Minibinder design against a DUF5615 family PIN-like protein

The starting design was an 85-residue minibinder, a short N-terminal strand followed by three helices, modelled against a DUF5615 family PIN-like protein from Gammaproteobacteria. The target sequence may be one domain of that protein.

Target: MTGLRLLADENIAAPLVHVLRRANIDVIYVAEIASGITDDEVLEKARREGRLLLTEDKDFGELVFRMKRDLPGVIMLRLPIAPVEIYRSYVLSVLERYADKFSGCYTVIEQKRVRFRPLPTAGNGEL

Starting design: DEEDVGAEPWREAWKKEIRKAVKEKYKPGESRIERFAAVYSEFASEIIAQGKEKGNLEEAKKSLKFLEKVIKEVYEELKEEEEEE

The two are predicted to dock like this:
Amino acid sequence: MTGLRLLADENIAAPLVHVLRRANIDVIYVAEIASGITDDEVLEKARREGRLLLTEDKDFGELVFRMKRDLPGVIMLRLPIAPVEIYRSYVLSVLERYADKFSGCYTVIEQKRVRFRPLPTAGNGEL
Amino acid sequence: DEEDVGAEPWREAWKKEIRKAVKEKYKPGESRIERFAAVYSEFASEIIAQGKEKGNLEEAKKSLKFLEKVIKEVYEELKEEEEEE
Repeated sequence: MTGLRLLADENIAAPLVHVLRRANIDVIYVAEIASGITDDEVLEKARREGRLLLTEDKDFGELVFRMKRDLPGVIMLRLPIAPVEIYRSYVLSVLERYADKFSGCYTVIEQKRVRFRPLPTAGNGEL
Repeated sequence: DEEDVGAEPWREAWKKEIRKAVKEKYKPGESRIERFAAVYSEFASEIIAQGKEKGNLEEAKKSLKFLEKVIKEVYEELKEEEEEE
């Protein structure tokens, strides 16, 4: 549908992952793969597979900027506690509306705004 | 640069899902307030459960306050629609 390919960090709620999959978004969920996978292994899997990282972990997002990692993109959810139906309705609408803007960006989805910040290494587009 | 989306989409998502839930819980003979009470109970229970799981009941309280505001708005909107019938 949107053409997005995501790798969802283990702190993303499983119901959200399932709803995104029902909307035909290609999501690999870290919690289904194995316990004990490190942040470095998650980042490398996202990079190798060309997947946008979906996470709620602020510290994990900070790691992205401190470490030289070439990621396809990051989507950070910074939303208040809400029923999963609200997350489904809001998050899916944002993903669909801005599908072409996530690549190469560190994106923060908040209740009042969606912020797109170019990743430090994403600007190498000349081939 | 940054692109901002206003608060309206988040509030509208809440209103949409509350309205949907009220319609799905409709039972013949139930008053408007009974239907909304059932929806409030369901959503509030999930908010509280998430607050407990995350160890952040203060955030859950903020979300409960937000739920109270939005559910009242939807209640008044539905009341006006029913009076137009």

The binder's N-terminal residues ran beside the target's K112 to F116, with binder E3 forming a salt bridge to target K101. On the first helix, W10 lay among the target's L79, P80, A82, I86, Y87, Y90 and Q111, while W14 covered target A82, P83 and I86. The second and third helices met the target loop around I81 and P83.

All structures and binding effects here are computed estimates that would need to be confirmed by experiment. Each round mutated the working design, meaning the best binder so far, and was compared with it.

In round 1, the predicted grip of the D1E, E17D, K20E variant on the target loosened. Binder E17 had rested against target E85, I86 and S89. The shorter aspartate kept I86 but put its negative charge near E85, a plausible cost. Position 1 stayed marginal and position 20 had no steady contact, though no mutation was tested separately.

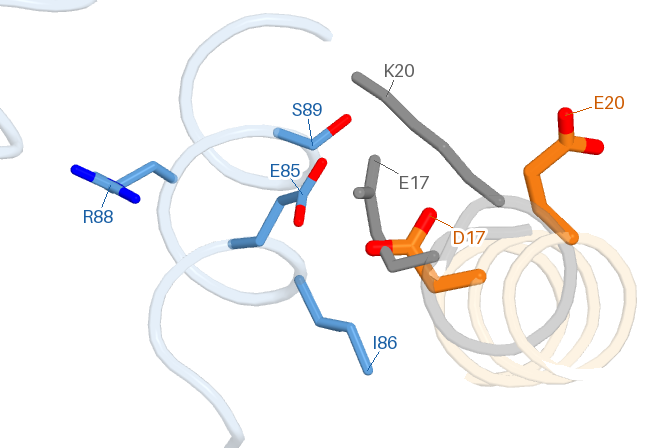
E17D and K20E near target E85, I86, R88 and S89, with old side chains gray, new ones orange and target residues blue. Here and below, any dashes link polar atoms that lie close in one sampled model; some don't hold up in repeat predictions, and the text doesn't count them.

Given G51Y in round 2, the model expected diminished binding. On the second helix, tyrosine only grazed target I81, as glycine had, so the large ring bought no new packing. Contacts shifted at the binder's N-terminus, but they did not clearly explain the loss.

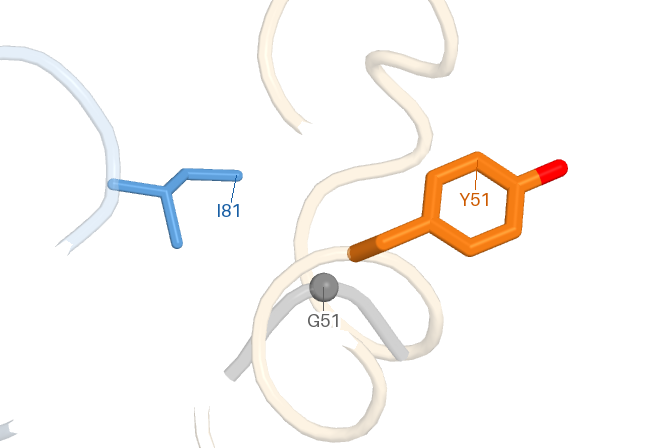
G51Y beside target I81.

Round 3 introduced E2S, K20D and F43Y, and the predicted outcome was no change in binding. Serine gave up the contact E2 had with target R115, while position 20 remained away from the target. On the second helix, Y43 kept the phenylalanine's contact with target P83 and added I86. A gain and a loss may have cancelled, and the working design stayed as it was.

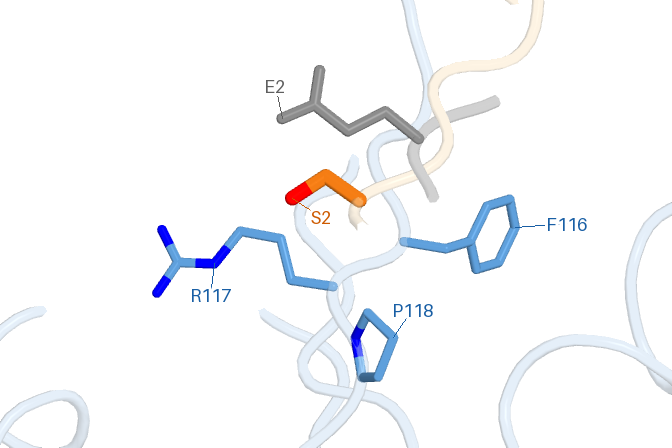
E2S near target F116, R117 and P118, with the old binder laid onto the new pose.

When W14I was applied in round 4, predicted binding went down. Isoleucine still reached target I86 but lost A82 and P83. Although hydrophobic, a short branched side chain apparently could not replace the broad face of the tryptophan ring.

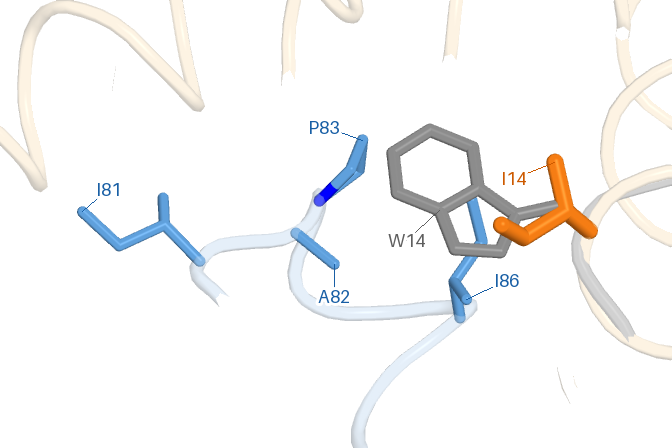
W14I with target I81, A82, P83 and I86.

In round 5, the A7S, W14Q, E30I form was predicted to perform worse than the working design. Serine loosened position 7's contact with target K112, and loop position 30 had no steady contact before or after. Glutamine at 14 retained only target I86, and binder W10 lost its hydrogen bond to target Q111. Position 14 was a likely contributor, though this round could not separate the mutations.

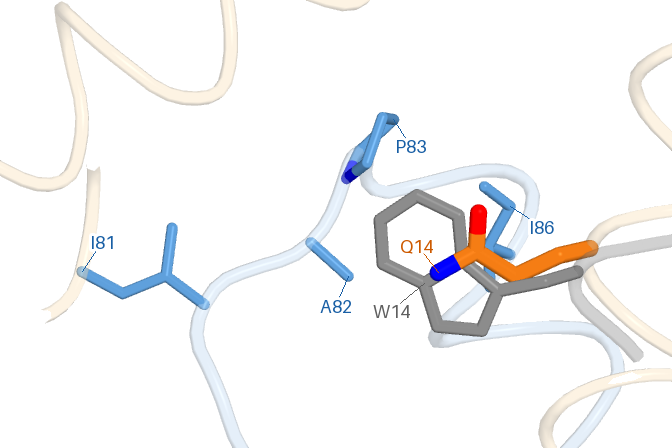
W14Q, from the round 5 variant, with target I81, A82, P83 and I86.

The computed effect of V5F, I47A and G51W in round 6 was strongly negative. Binder V5 had sat against target Y98, R113 and V114, I47 against I81 and P83, and G51 at the edge of I81. The variant could not be placed reliably on the target, so there were no new contacts to read. Trimming I47 while adding bulky rings may have spoiled the fit.

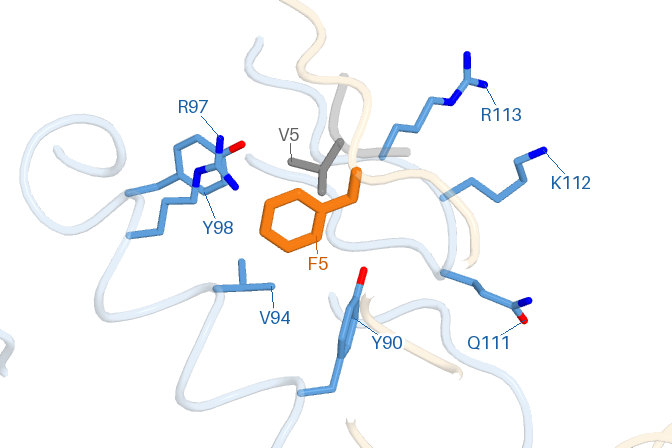
V5F with target Y90, V94, R97, Y98 and Q111 to R113.

With D4G, V5E and W14M in round 7, the modelled grip slackened. G4 exchanged contact with target R113 for a backbone hydrogen bond to V114, and E5 exchanged the valine's packing for a hydrogen bond involving the backbone with target Y98. The salt bridge to target K101 passed from binder E3 to E2. Methionine at 14 reached only target I86, again giving up A82 and P83.

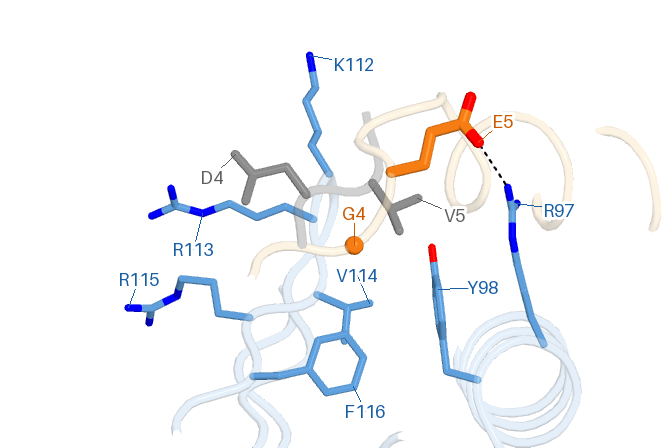
V5E and D4G near target R97, Y98 and K112 to F116.

Given W14Q alone in round 8, the model expected weaker binding. Target A82 and P83 again lost their contact with position 14, and binder W10 again lost its hydrogen bond to target Q111. Binder I47 picked up A82, evidently without compensating. This mutation was therefore harmful by itself, probably because a flexible polar side chain covers that nonpolar patch poorly.

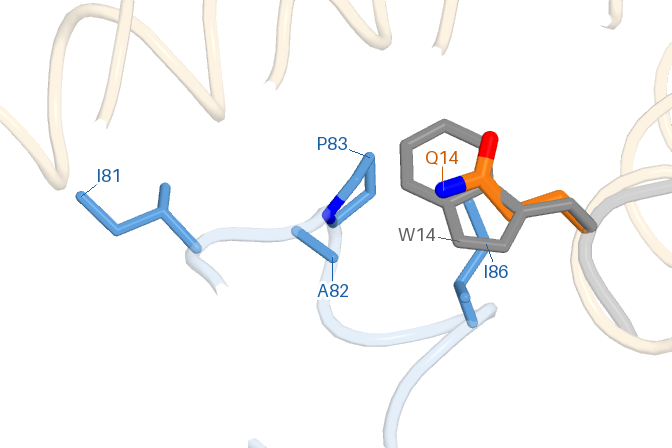
W14Q as a single mutation, with target I81, A82, P83 and I86.

Round 9 made the mutation S63R, and the predicted outcome was a decline. On the third helix, serine had touched target I81 and hydrogen-bonded to its backbone. Arginine lay against P80 and I81 but lost that bond, suggesting that a small, well-placed hydroxyl was worth more here than extra reach.

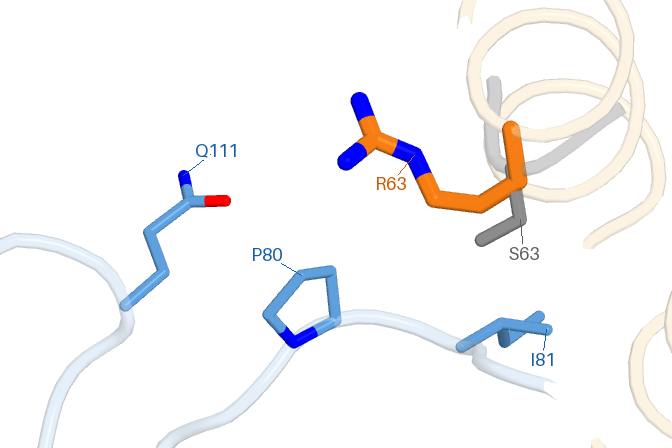
S63R with target P80, I81 and Q111.

With V5K, G6A and A60K applied in round 10, computed binding fell. Lysine at 5 abandoned the valine's contacts and only skimmed target R97, whose positive charge may have repelled it. A6 gained packing against target K112 and R113, while position 60 stayed at the margin of I81. Binder E3 also lost its salt bridge to target K101 and its contact with F116, so a disturbed N-terminus was a plausible cause.

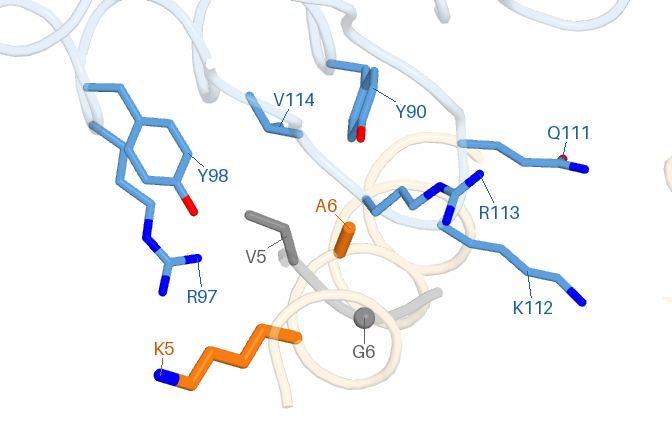
V5K and G6A near target Y90, R97, Y98 and Q111 to V114.

In round 11, the F43Y form was predicted to perform better than the working design, and it took that design's place. Tyrosine kept target P83 and added I86, probably extending the cover over the patch shared with binder W14. The N-terminus also shifted, with binder E3 gaining a backbone hydrogen bond to target F116 and D4 a salt bridge to R113. The result suggested that E2S, K20D or both had masked this benefit in round 3.

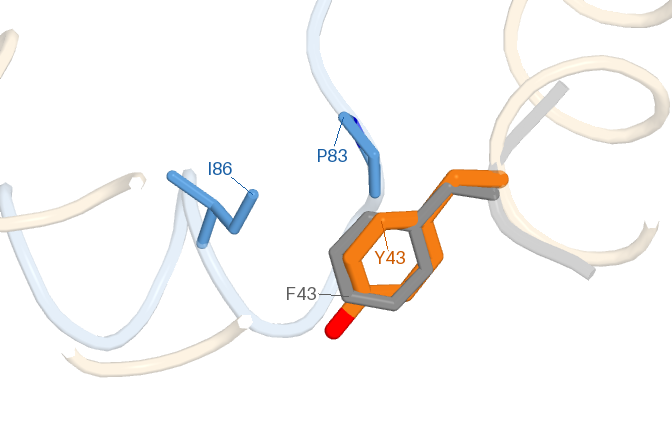
F43Y with target P83 and I86.

The predicted effect of D4W, A13R and S63A, added to the Y43 design in round 12, was negative. W4 lay against target K112 and R113 but could not keep the aspartate's salt bridge to R113, which passed to binder E2. Arginine at 13 met target Y90, just as alanine had. A63 still touched target I81 but had no hydroxyl for its backbone, echoing round 9, although the other mutations could have shared the blame.

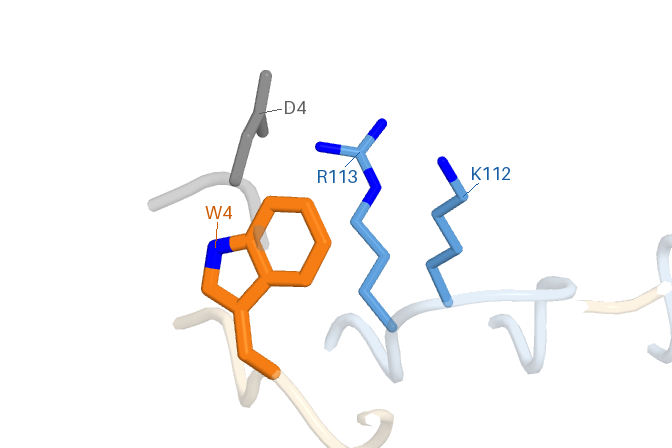
D4W beside target K112 and R113, with the old binder laid onto the new pose.

In round 13, the predicted grip of the D1N, P9L, E46Q variant tightened, and all three mutations were carried forward. N1 made a backbone hydrogen bond to target F116, which D1 had only brushed. In the working design, P9 had made just glancing contact with target Y90 and R97, whereas leucine settled against Y90 and V94, a nonpolar surface that suits it. Q46 kept the contact with target P83 and the hydrogen bond to the V84 backbone, and added a hydrogen bond to E85. A neutral amide can donate to that carboxylate, where glutamate would tend to be repelled. Each change was chemically plausible, but none could be credited alone.

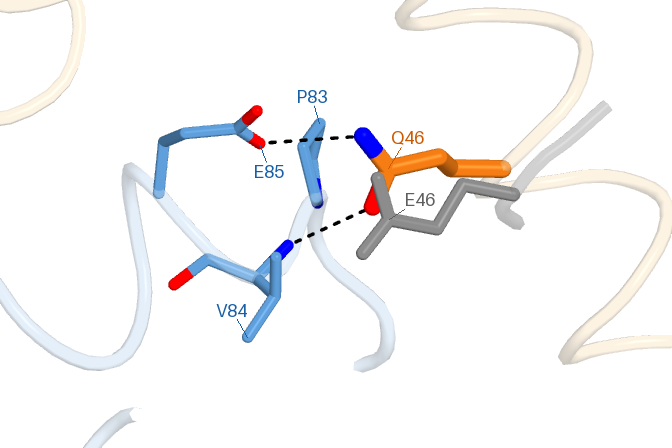
E46Q with target P83, V84 and E85.

Given E3D, D4W and W14F in round 14, the model expected essentially unaltered binding, and the mutations were not kept. D3 lost target K101 and F116 but hydrogen-bonded to Y98. W4 rested on target K112 and R113, which aspartate had only grazed. F14 lost target A82 but held P83 as well as I86, unlike the earlier replacements. An aromatic ring may thus preserve much of the tryptophan's role, though the other mutations could have hidden a cost.

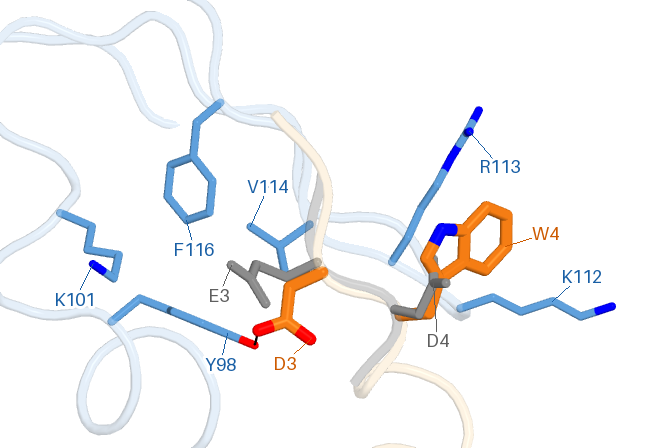
E3D and D4W near target Y98, K101, K112 to V114 and F116.

Round 15 introduced V5E alone, with no change in predicted binding. Glutamate traded the valine's packing against target Y98 for a hydrogen bond to it and a salt bridge to R97. The exchange appeared roughly even, and valine stayed.

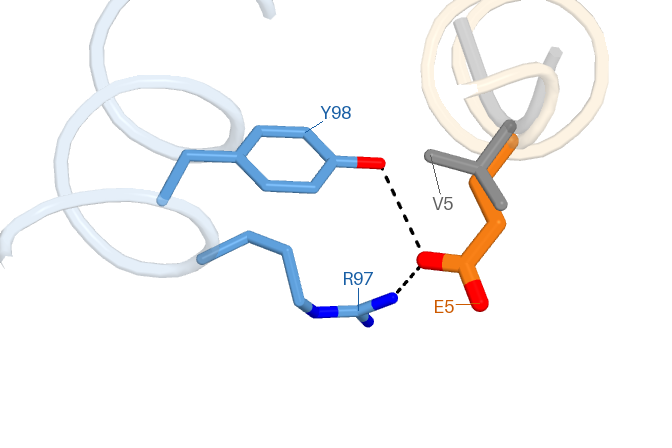
V5E with target R97 and Y98.

When E42N was applied in round 16, modelled binding stayed flat. On the second helix, asparagine removed a negative charge near target E85 but hardly engaged that residue, and binder E3 lost contact with target F116. Relieving the repulsion brought no net gain, so E42 was retained.

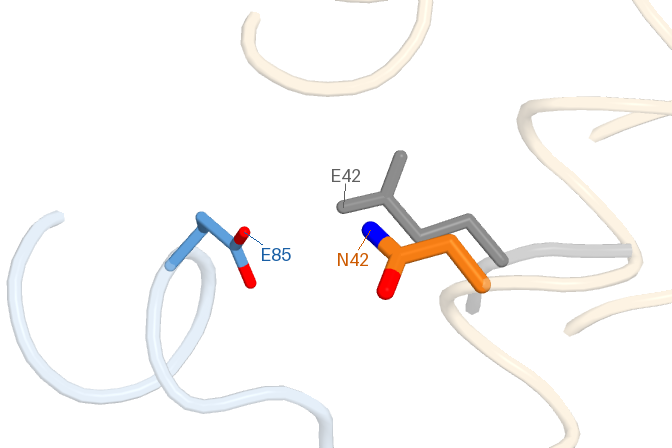
E42N beside target E85.

In round 17, the A60M form was predicted to perform on a par with the working design and was not adopted. Methionine on the third helix only skimmed target I81, as alanine had, so its extra length apparently added nothing useful.

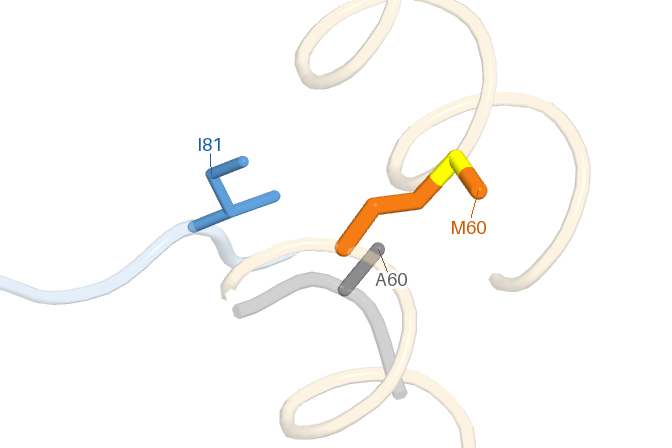
A60M beside target I81.

The best design overall was the one from round 13, carrying D1N, P9L, F43Y and E46Q. It was predicted to bind better than the starting design, and its interface was modelled with confidence.

Final design: NEEDVGAELWREAWKKEIRKAVKEKYKPGESRIERFAAVYSEYASQIIAQGKEKGNLEEAKKSLKFLEKVIKEVYEELKEEEEEE

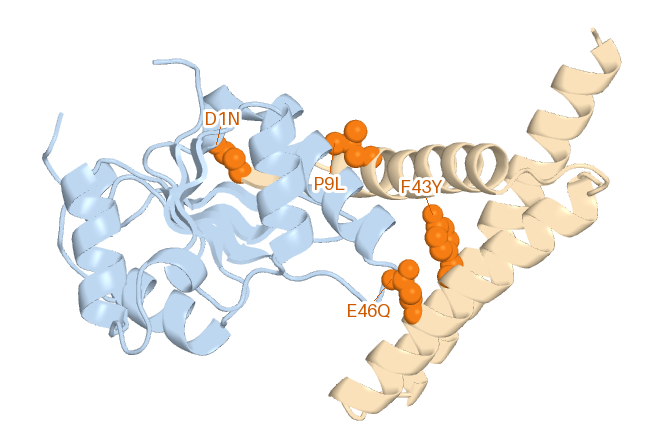
The final complex, with the target pale blue, the binder pale orange and the side chains that differ from the start shown as orange spheres.

Overall, the predictions favored broad nonpolar cover of the target's L79 to P83 loop and the adjoining helix at I86, Y90 and V94. Binder W10, W14, Y43 and I47 supplied much of it, joined by L9 from a successful group of mutations. Position 14 appeared to need an aromatic ring that reached target P83, and tyrosine was preferred to phenylalanine at 43. Around this patch, the favored design hydrogen-bonded to the target backbone through Q46, Q50, E59 and the small hydroxyl of S63, with Q46 also bonding to target E85 and E17 to S89. Its N-terminus paired with the target backbone from Q111 to F116, while the acidic E2 and E3 met target R113 and K101. Position 5 accepted valine or glutamate.

The predictions argued against isoleucine or glutamine at 14, arginine at 63 and tyrosine at 51. Methionine at 14, aspartate at 17, alanine at 47 or 63, and lysine or phenylalanine at 5 were also suspect, though they appeared only in combinations. Asparagine at 42 and methionine at 60, both at the rim of the interface, offered no predicted advantage.